# A nanobody against a RelE/StbE family toxin

The target was a bacterial type II toxin-antitoxin system mRNA interferase toxin of the RelE/StbE family.

Target sequence: MKAYEIQLSTRAKKQLKKLNPQIRDNIIPEIQKLATERFPNQFKHLTKHITADYRLRIGDYRVLYDVYDEDKVVLILVVGHRRDVYR

Starting nanobody, numbered sequentially along the chain: EVQLVESGGGLVQPGGSLRLSCAASGVTSEYYLMGWFRQAPGKGREFVATHNLLFEGGRTNYADSVKGRFTISRDNAGNSVYLQMNSLRAEDTAVYYCLFSRSLTITPSSQYAYWGQGTQVTVSS

Co-folded model of the target and the binder:
Amino acid sequence: MKAYEIQLSTRAKKQLKKLNPQIRDNIIPEIQKLATERFPNQFKHLTKHITADYRLRIGDYRVLYDVYDEDKVVLILVVGHRRDVYR
Amino acid sequence: EVQLVESGGGLVQPGGSLRLSCAASGVTSEYYLMGWFRQAPGKGREFVATHNLLFEGGRTNYADSVKGRFTISRDNAGNSVYLQMNSLRAEDTAVYYCLFSRSLTITPSSQYAYWGQGTQVTVSS
Repeated sequence: MKAYEIQLSTRAKKQLKKLNPQIRDNIIPEIQKLATERFPNQFKHLTKHITADYRLRIGDYRVLYDVYDEDKVVLILVVGHRRDVYR
Repeated sequence: EVQLVESGGGLVQPGGSLRLSCAASGVTSEYYLMGWFRQAPGKGREFVATHNLLFEGGRTNYADSVKGRFTISRDNAGNSVYLQMNSLRAEDTAVYYCLFSRSLTITPSSQYAYWGQGTQVTVSS
């Protein structure tokens, strides 16, 4: 069983801290699940976006991330509401 | 440079208690995940407890084998983390390592966490 390290970019950490605490506490466990399942049912491969390779949907919120298989790292790049996340 | 110094280990009888301390220097607010792993002779490092500051009010998590007996806590002002170990058993005998990390998850061999050198806990009659 391979577990990946979940790292937060500086931007993603700031975005998480700015979220309503209830929403943040619901989002963090879903991000943590990426350590053992990089492509859960709520993911999408983002082929046209320059910000990130993948997206995880959590209700109205989105988590944009990259996967580095060689390093066994998932890098969380952006976290935010769906209307704000692609800017 | 980040340095972690564990203390509080020792020899204790079954049913006894110990309190481990981990004093960190050089850490910043970016190190929001802290915790304890342990390694018994001939075994790999196993998870014991974490405290995650990204959750509102902080969130603790424990291995099933220690729930109800061990309590992780921290000193907000001093960058110290503690492990209160009660009702100790022979199977708790191990070297205990503290860690501080900028990662949201940690593996037993994480290159993205700082680890202490360990403190020995021995539970024996």

All structures and effects on binding were computed, not measured.

## CDR3 and the target's strand

Were the binder to take on R102K and I106V, both in CDR3, the predicted result would be an improvement in binding. The starting design had no reliable placement on the target, and neither K102 nor V106 made a steady contact in the mutant. The slightly smaller side chains may have helped the loop settle, but the contacts did not explain the gain. This mutant became the baseline.

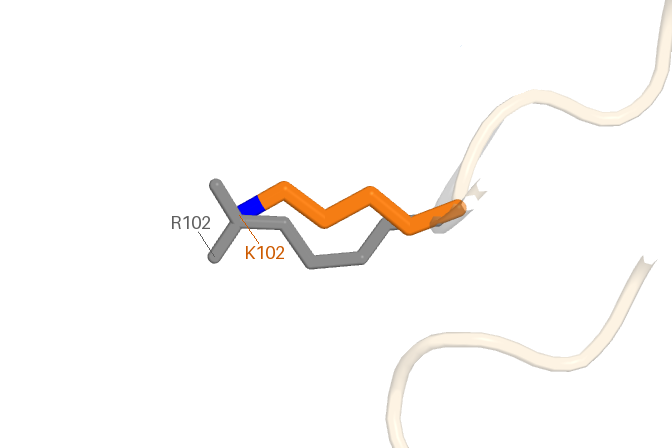
R102K, with no target residue near enough to draw; in the close-ups, old side chains are gray, new ones orange and target residues blue. Each close-up shows one of several predicted models, with close polar atoms joined by dashes; the text goes by what most predictions agree on, which may be fewer bonds.

S29V in CDR1, with S103G and V106I in CDR3, probably left the binder holding the target far less tightly, since the model could no longer place it with confidence. Binder S103 had hydrogen-bonded to E5 on the target's strand, whereas S29 and V106 had no steady partner. Glycine removed that hydroxyl and may have loosened the loop, although the return to I106 could also have mattered. The baseline stood.

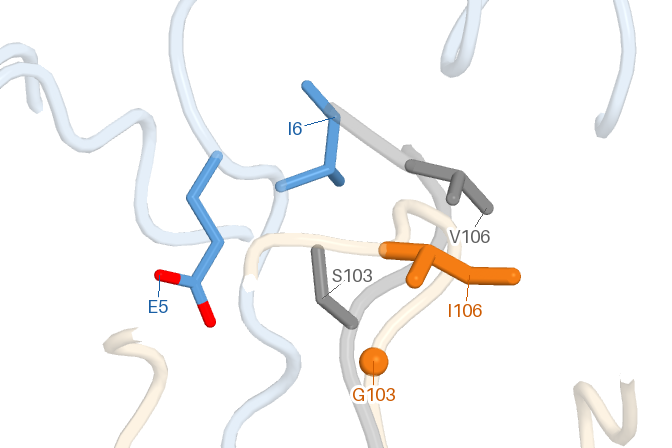
S103G and V106I beside target E5 and I6.

For Y32K in CDR1 and L104N in CDR3, the computed verdict was strongly destabilizing, and the pair was dropped. Binder Y32 had rested against target L8 and K13. Binder L104 had paired its backbone with target I6, hydrogen-bonded through its backbone to Q32, and set its side chain among I6, I28, I31 and Q32. No convincing complex remained. Asparagine would be a poor filling for that largely hydrophobic pocket, and a lysine near target K13 might be repelled, but the two effects could not be separated.

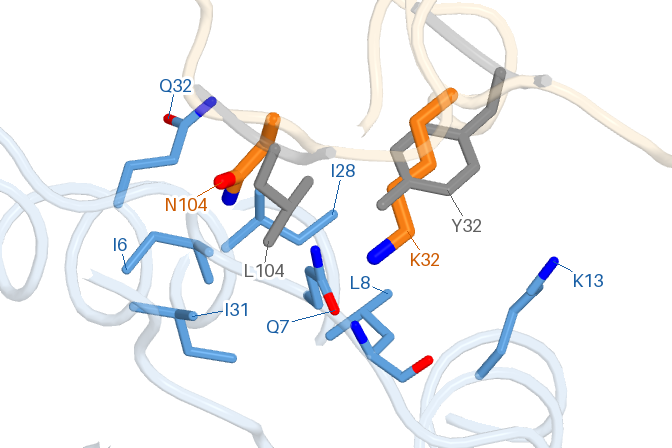
L104N and Y32K laid onto the earlier pose, with target I6, L8, K13, I28, I31 and Q32.

E56W in CDR2, together with L104F and T105I in CDR3, appeared in the model to impair binding severely. Binder E56 had lain against target P21, with a salt bridge to R24 and a backbone hydrogen bond to D25. Next to L104, binder T105 had hydrogen-bonded to the backbone of target Y4 and I6 while touching I6 and A35. Isoleucine lacks the hydroxyl for those bonds, and the new aromatic rings may have been too large for their sites. The mutant had no dependable pose and was set aside.

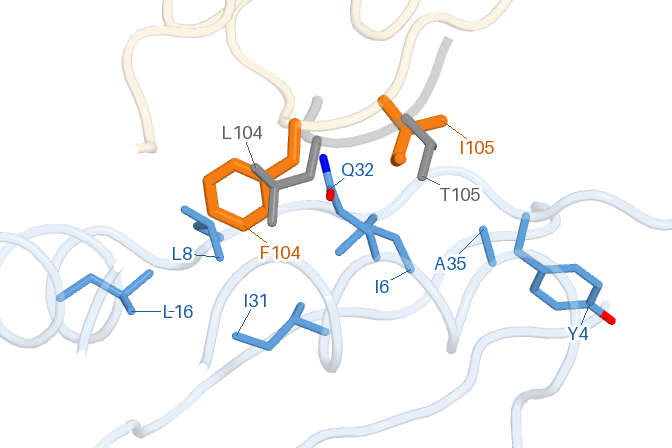
T105I and L104F laid onto the earlier pose, with target Y4, I6, L8, I31, Q32 and A35.

With Y112R alone, in CDR3, the binder was expected to bind much less tightly, and the baseline was kept. The tyrosine had packed against target E5 and V73. Arginine might have paired with E5, yet no credible binding mode emerged, which suggested that a long, positively charged side chain did not suit this position.

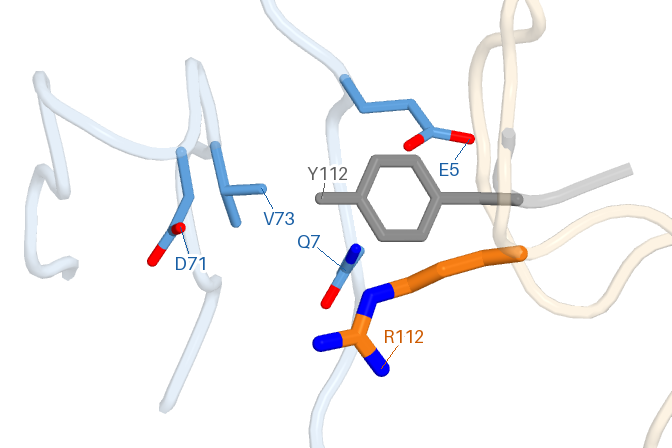
Y112R near target E5, Q7, D71 and V73.

## CDR2, the helical face and neighboring loops

Were the binder to carry E56S in CDR2, the modelled result would be better binding. Serine gave up the glutamate's salt bridge to target R24 and its contact with P21, but kept the backbone hydrogen bond to D25 and added one from its side chain. The likely reading was that a small, neutral hydroxyl suited D25 better than a nearby negative charge did. An exposed salt bridge is often worth little, because water solvates both partners well. E56S joined the baseline.

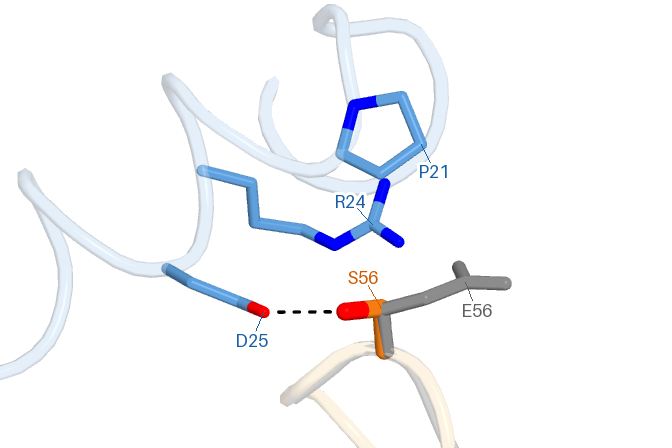
E56S beside target P21, R24 and D25.

E30R in CDR1 and T105N in CDR3 probably left the binder far weaker, as the predicted complex lost definition. Binder E30 had made a backbone hydrogen bond to target K13, and arginine would bring a like charge toward that lysine. T105 had combined hydrogen bonds to the backbone of target Y4 and I6 with packing against I6, Q32 and A35. Asparagine is polar too, but lacks threonine's compact, branched shape. Either change could have been responsible, and neither was kept.

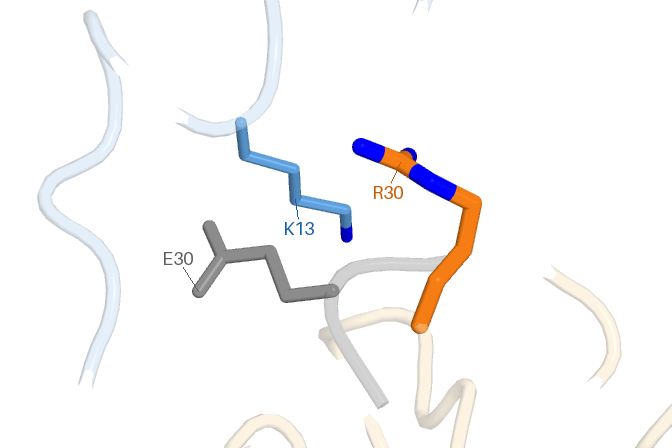
E30R laid onto the earlier pose, next to target K13.

The predicted verdict on Y31K in CDR1, F55L in CDR2 and L104V in CDR3 was heavily destabilizing, so the baseline stayed. Binder Y31 had only grazed target K13, but F55 had covered D25, I28 and P29 on the helical face, and L104 had filled the adjoining pocket. The mutant could not be placed reliably. Leucine and valine preserved hydrophobic character while reducing volume, so underfilling was a plausible cause, as was the added charge near K13.

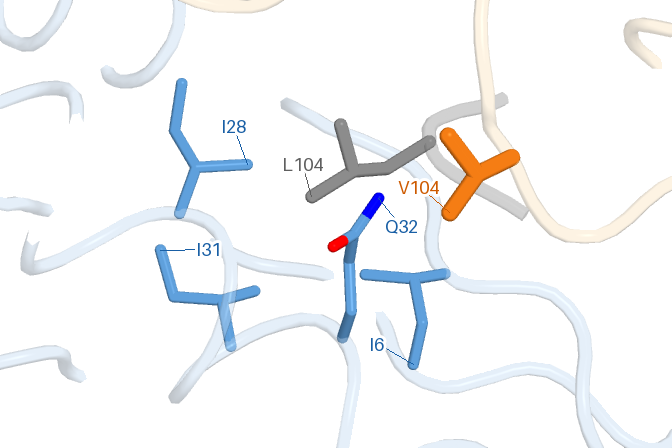
L104V laid onto the earlier pose, among target I6, I28, I31 and Q32.

T105P and S110D, both in CDR3, appeared to weaken predicted binding greatly and were discarded. Proline removed the hydroxyl that T105 had offered the target's backbone, and would constrain the loop right beside the strand. Binder S110 had hydrogen-bonded to target E5, so aspartate there would set one carboxylate against another. Both were reasonable explanations, but there was no trustworthy structure in which to check them.

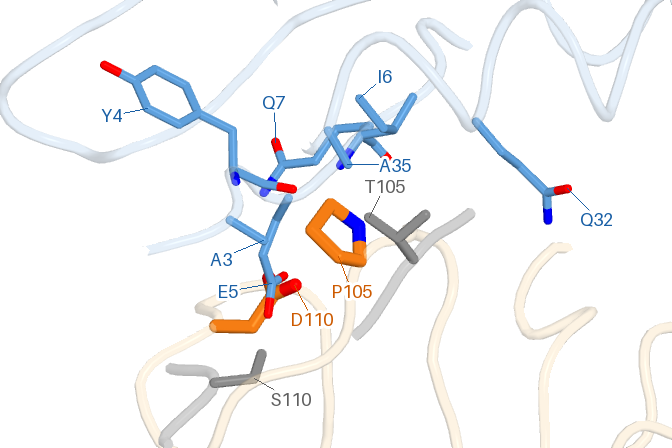
T105P and S110D laid onto the earlier pose, with target Y4, E5, I6, Q7, Q32 and A35.

## CDR1 and the flanking loops

With S29T in CDR1, the binder was expected to bind about as tightly as before. In this baseline, S29 made a backbone hydrogen bond to target K13, while the threonine had no steady contact. That bond evidently contributed little, and the change was not carried forward.

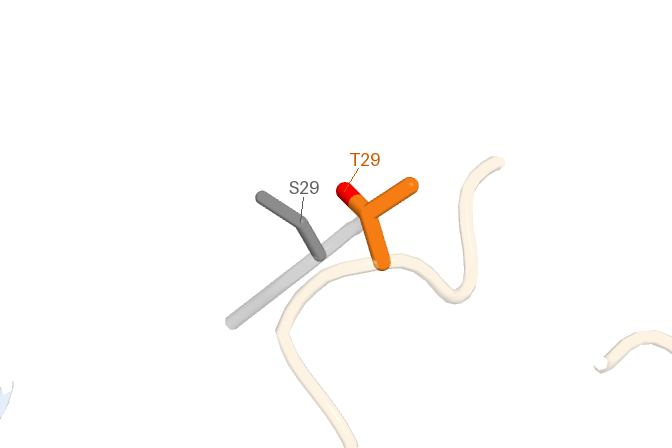
S29T, with no target residue close enough to draw.

Were the binder to take on Y32N in CDR1, with Y112N and A113G in CDR3, the predicted result would be a large improvement in binding. Binder N32 hydrogen-bonded to target K13, where the tyrosine had packed on L8 and K13. N112 kept only Q7 of the tyrosine's contacts with target E5, Q7 and V73, and position 113 had no steady contact before or after.

The center of the interface shifted as well. Binder T105 gave up its side-chain bonds to the backbone of target Y4 and I6, and its packing on Q32. It instead paired backbone to backbone with I6 and hydrogen-bonded to Q32, to which L104 also formed a backbone bond. Smaller flanking residues may have let CDR3 lie better along the strand, though no single change could take the credit. All three entered the baseline.

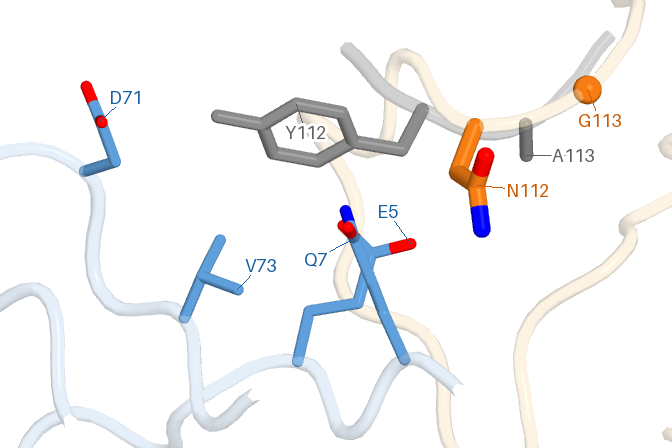
Y112N and A113G near target E5, Q7, D71 and V73.

E30Y in CDR1 and L54R in CDR2 probably left the binder gripping the target far less tightly, with no well-defined pose predicted. Binder L54 had leaned on target K17 and hydrogen-bonded through its backbone to R24, so arginine would add positive charge near basic residues. Tyrosine also removed the negative charge of E30, whose backbone had bonded to target K13. The baseline was unchanged.

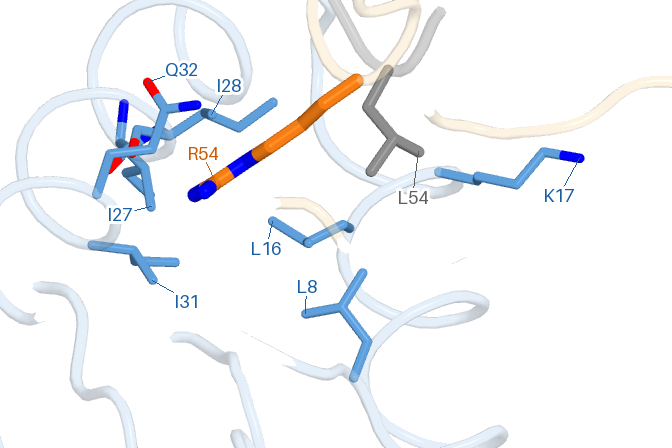
L54R laid onto the earlier pose, with target L8, L16, K17, I28 and I31.

For S29A in CDR1, the computed verdict was roughly neutral. Neither serine in the current baseline nor alanine touched the target steadily. Together with S29T, this suggested a position tolerant of small side chains. Serine was retained.

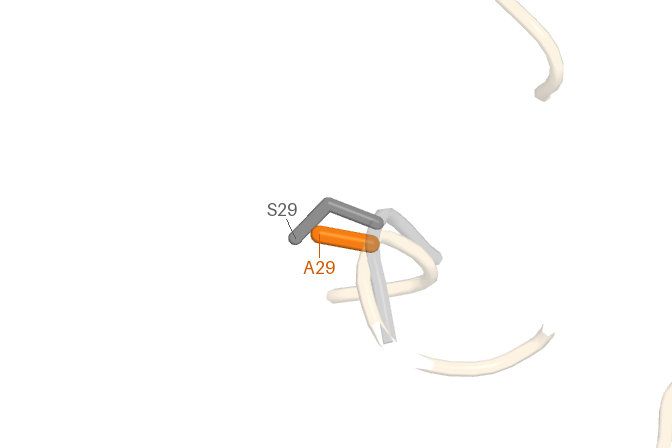
S29A, with no target residue within drawing range.

## Around the pocket and target E5

F55M in CDR2 and Q111R in CDR3 appeared to impair modelled binding, and were not adopted. Methionine touched the same target residues as the ring had, D25, I28 and P29, and position 111 only brushed E5 either way. The losses lay elsewhere: binder L104 came away from target I31 and Q32, and T105 lost its hydrogen bond to Q32 while gaining contact with A35. The rigid phenylalanine may have helped seat CDR3, although the arginine could also have disturbed the loop.

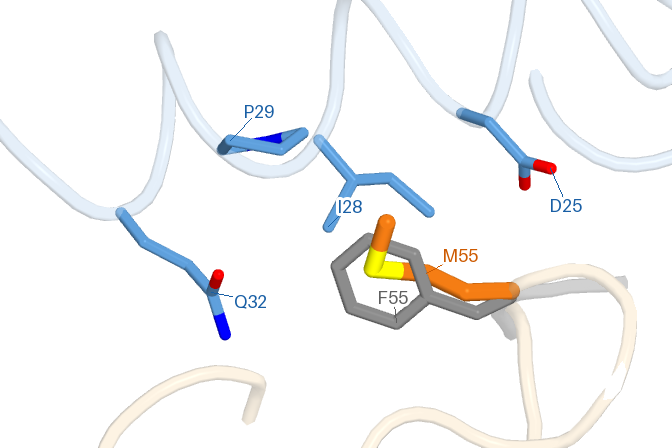
F55M against target D25, I28, P29 and Q32.

With E30D in CDR1 and S110R in CDR3, the binder was expected to bind far less tightly, and the baseline held. D30 preserved the backbone bond to target K13, but R110 found no steady partner, where serine had bonded to E5. Binder N112 picked up a bond to E5, yet S56 lost its side-chain bond to D25 and L104 lost contact with I28 and I31. The arginine was the likelier cause, though it was not isolated.

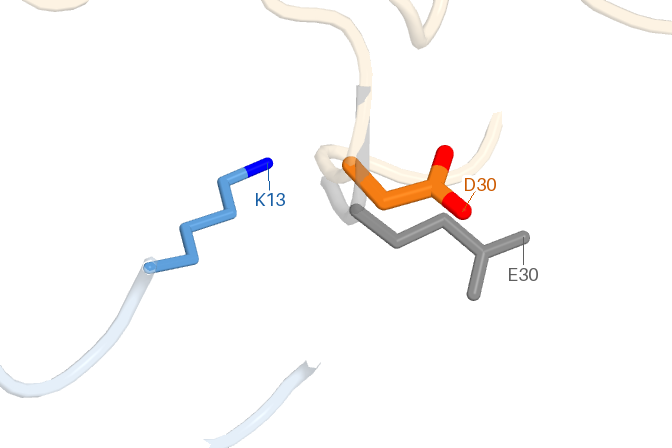
E30D beside target K13.

Were the binder to acquire N52D and L54F in CDR2, with S110I in CDR3, the predicted result would be a large loss of binding. Binder N52 had only skimmed target Q32, L54 had packed on K17 and bonded through its backbone to R24, and S110 had bonded to E5. Isoleucine could not supply that last bond, the ring may have crowded the helical face, and aspartate added a charge at the interface. The model found no secure placement, and the changes were dropped.

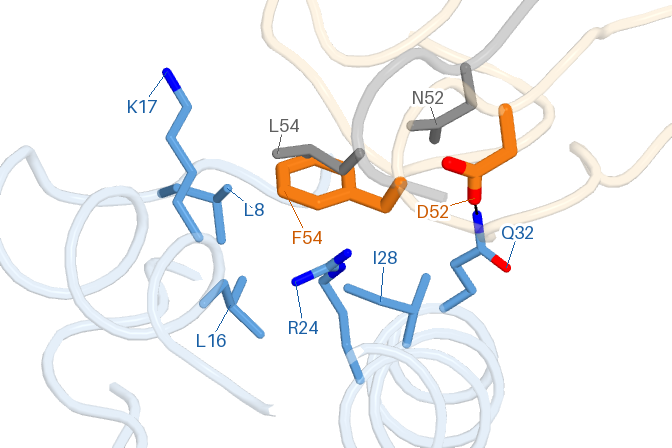
L54F and N52D near target L8, L16, K17, R24, I28 and Q32.

## What the target wants from a binder

The best design carried Y32N, E56S, R102K, I106V, Y112N and A113G. It was predicted to bind far better than the start, with a moderately confident interface.

Final sequence: EVQLVESGGGLVQPGGSLRLSCAASGVTSEYNLMGWFRQAPGKGREFVATHNLLFSGGRTNYADSVKGRFTISRDNAGNSVYLQMNSLRAEDTAVYYCLFSKSLTVTPSSQNGYWGQGTQVTVSS

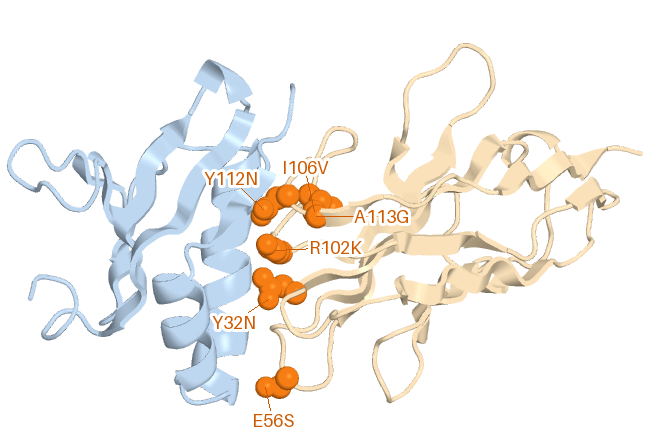
The final complex, with the target pale blue, the binder pale orange and the side chains that differ from the start as orange spheres.

The predictions favored a CDR3 that paired its backbone with target I6 through positions 104 and 105. Leucine at 104 filled the pocket of target I6, L8, I28, I31 and Q32, and threonine at 105 offered a hydroxyl to Q32. Every mutant that altered either fared much worse, though always alongside other changes. Serines at binder 103 and 110 hydrogen-bonded to target E5, with T107 packing against it.

On the helical face, the models favored leucine at binder 54 against target K17, phenylalanine at 55 over D25, I28 and P29, and serine at 56 bonded to D25, the only gain traced to a single change. At the edges, they preferred asparagines at binder 32 and 112, meeting target K13 and Q7, with glycine at 113. The backbone of binder E30 also bonded to K13, while position 29 accepted small residues.

The predictions argued against arginine at binder 112 and, less directly, against new positive charge near target K13 and K17, resizing the hydrophobic side chains at 54, 55 and 104, or removing the hydroxyls that faced E5.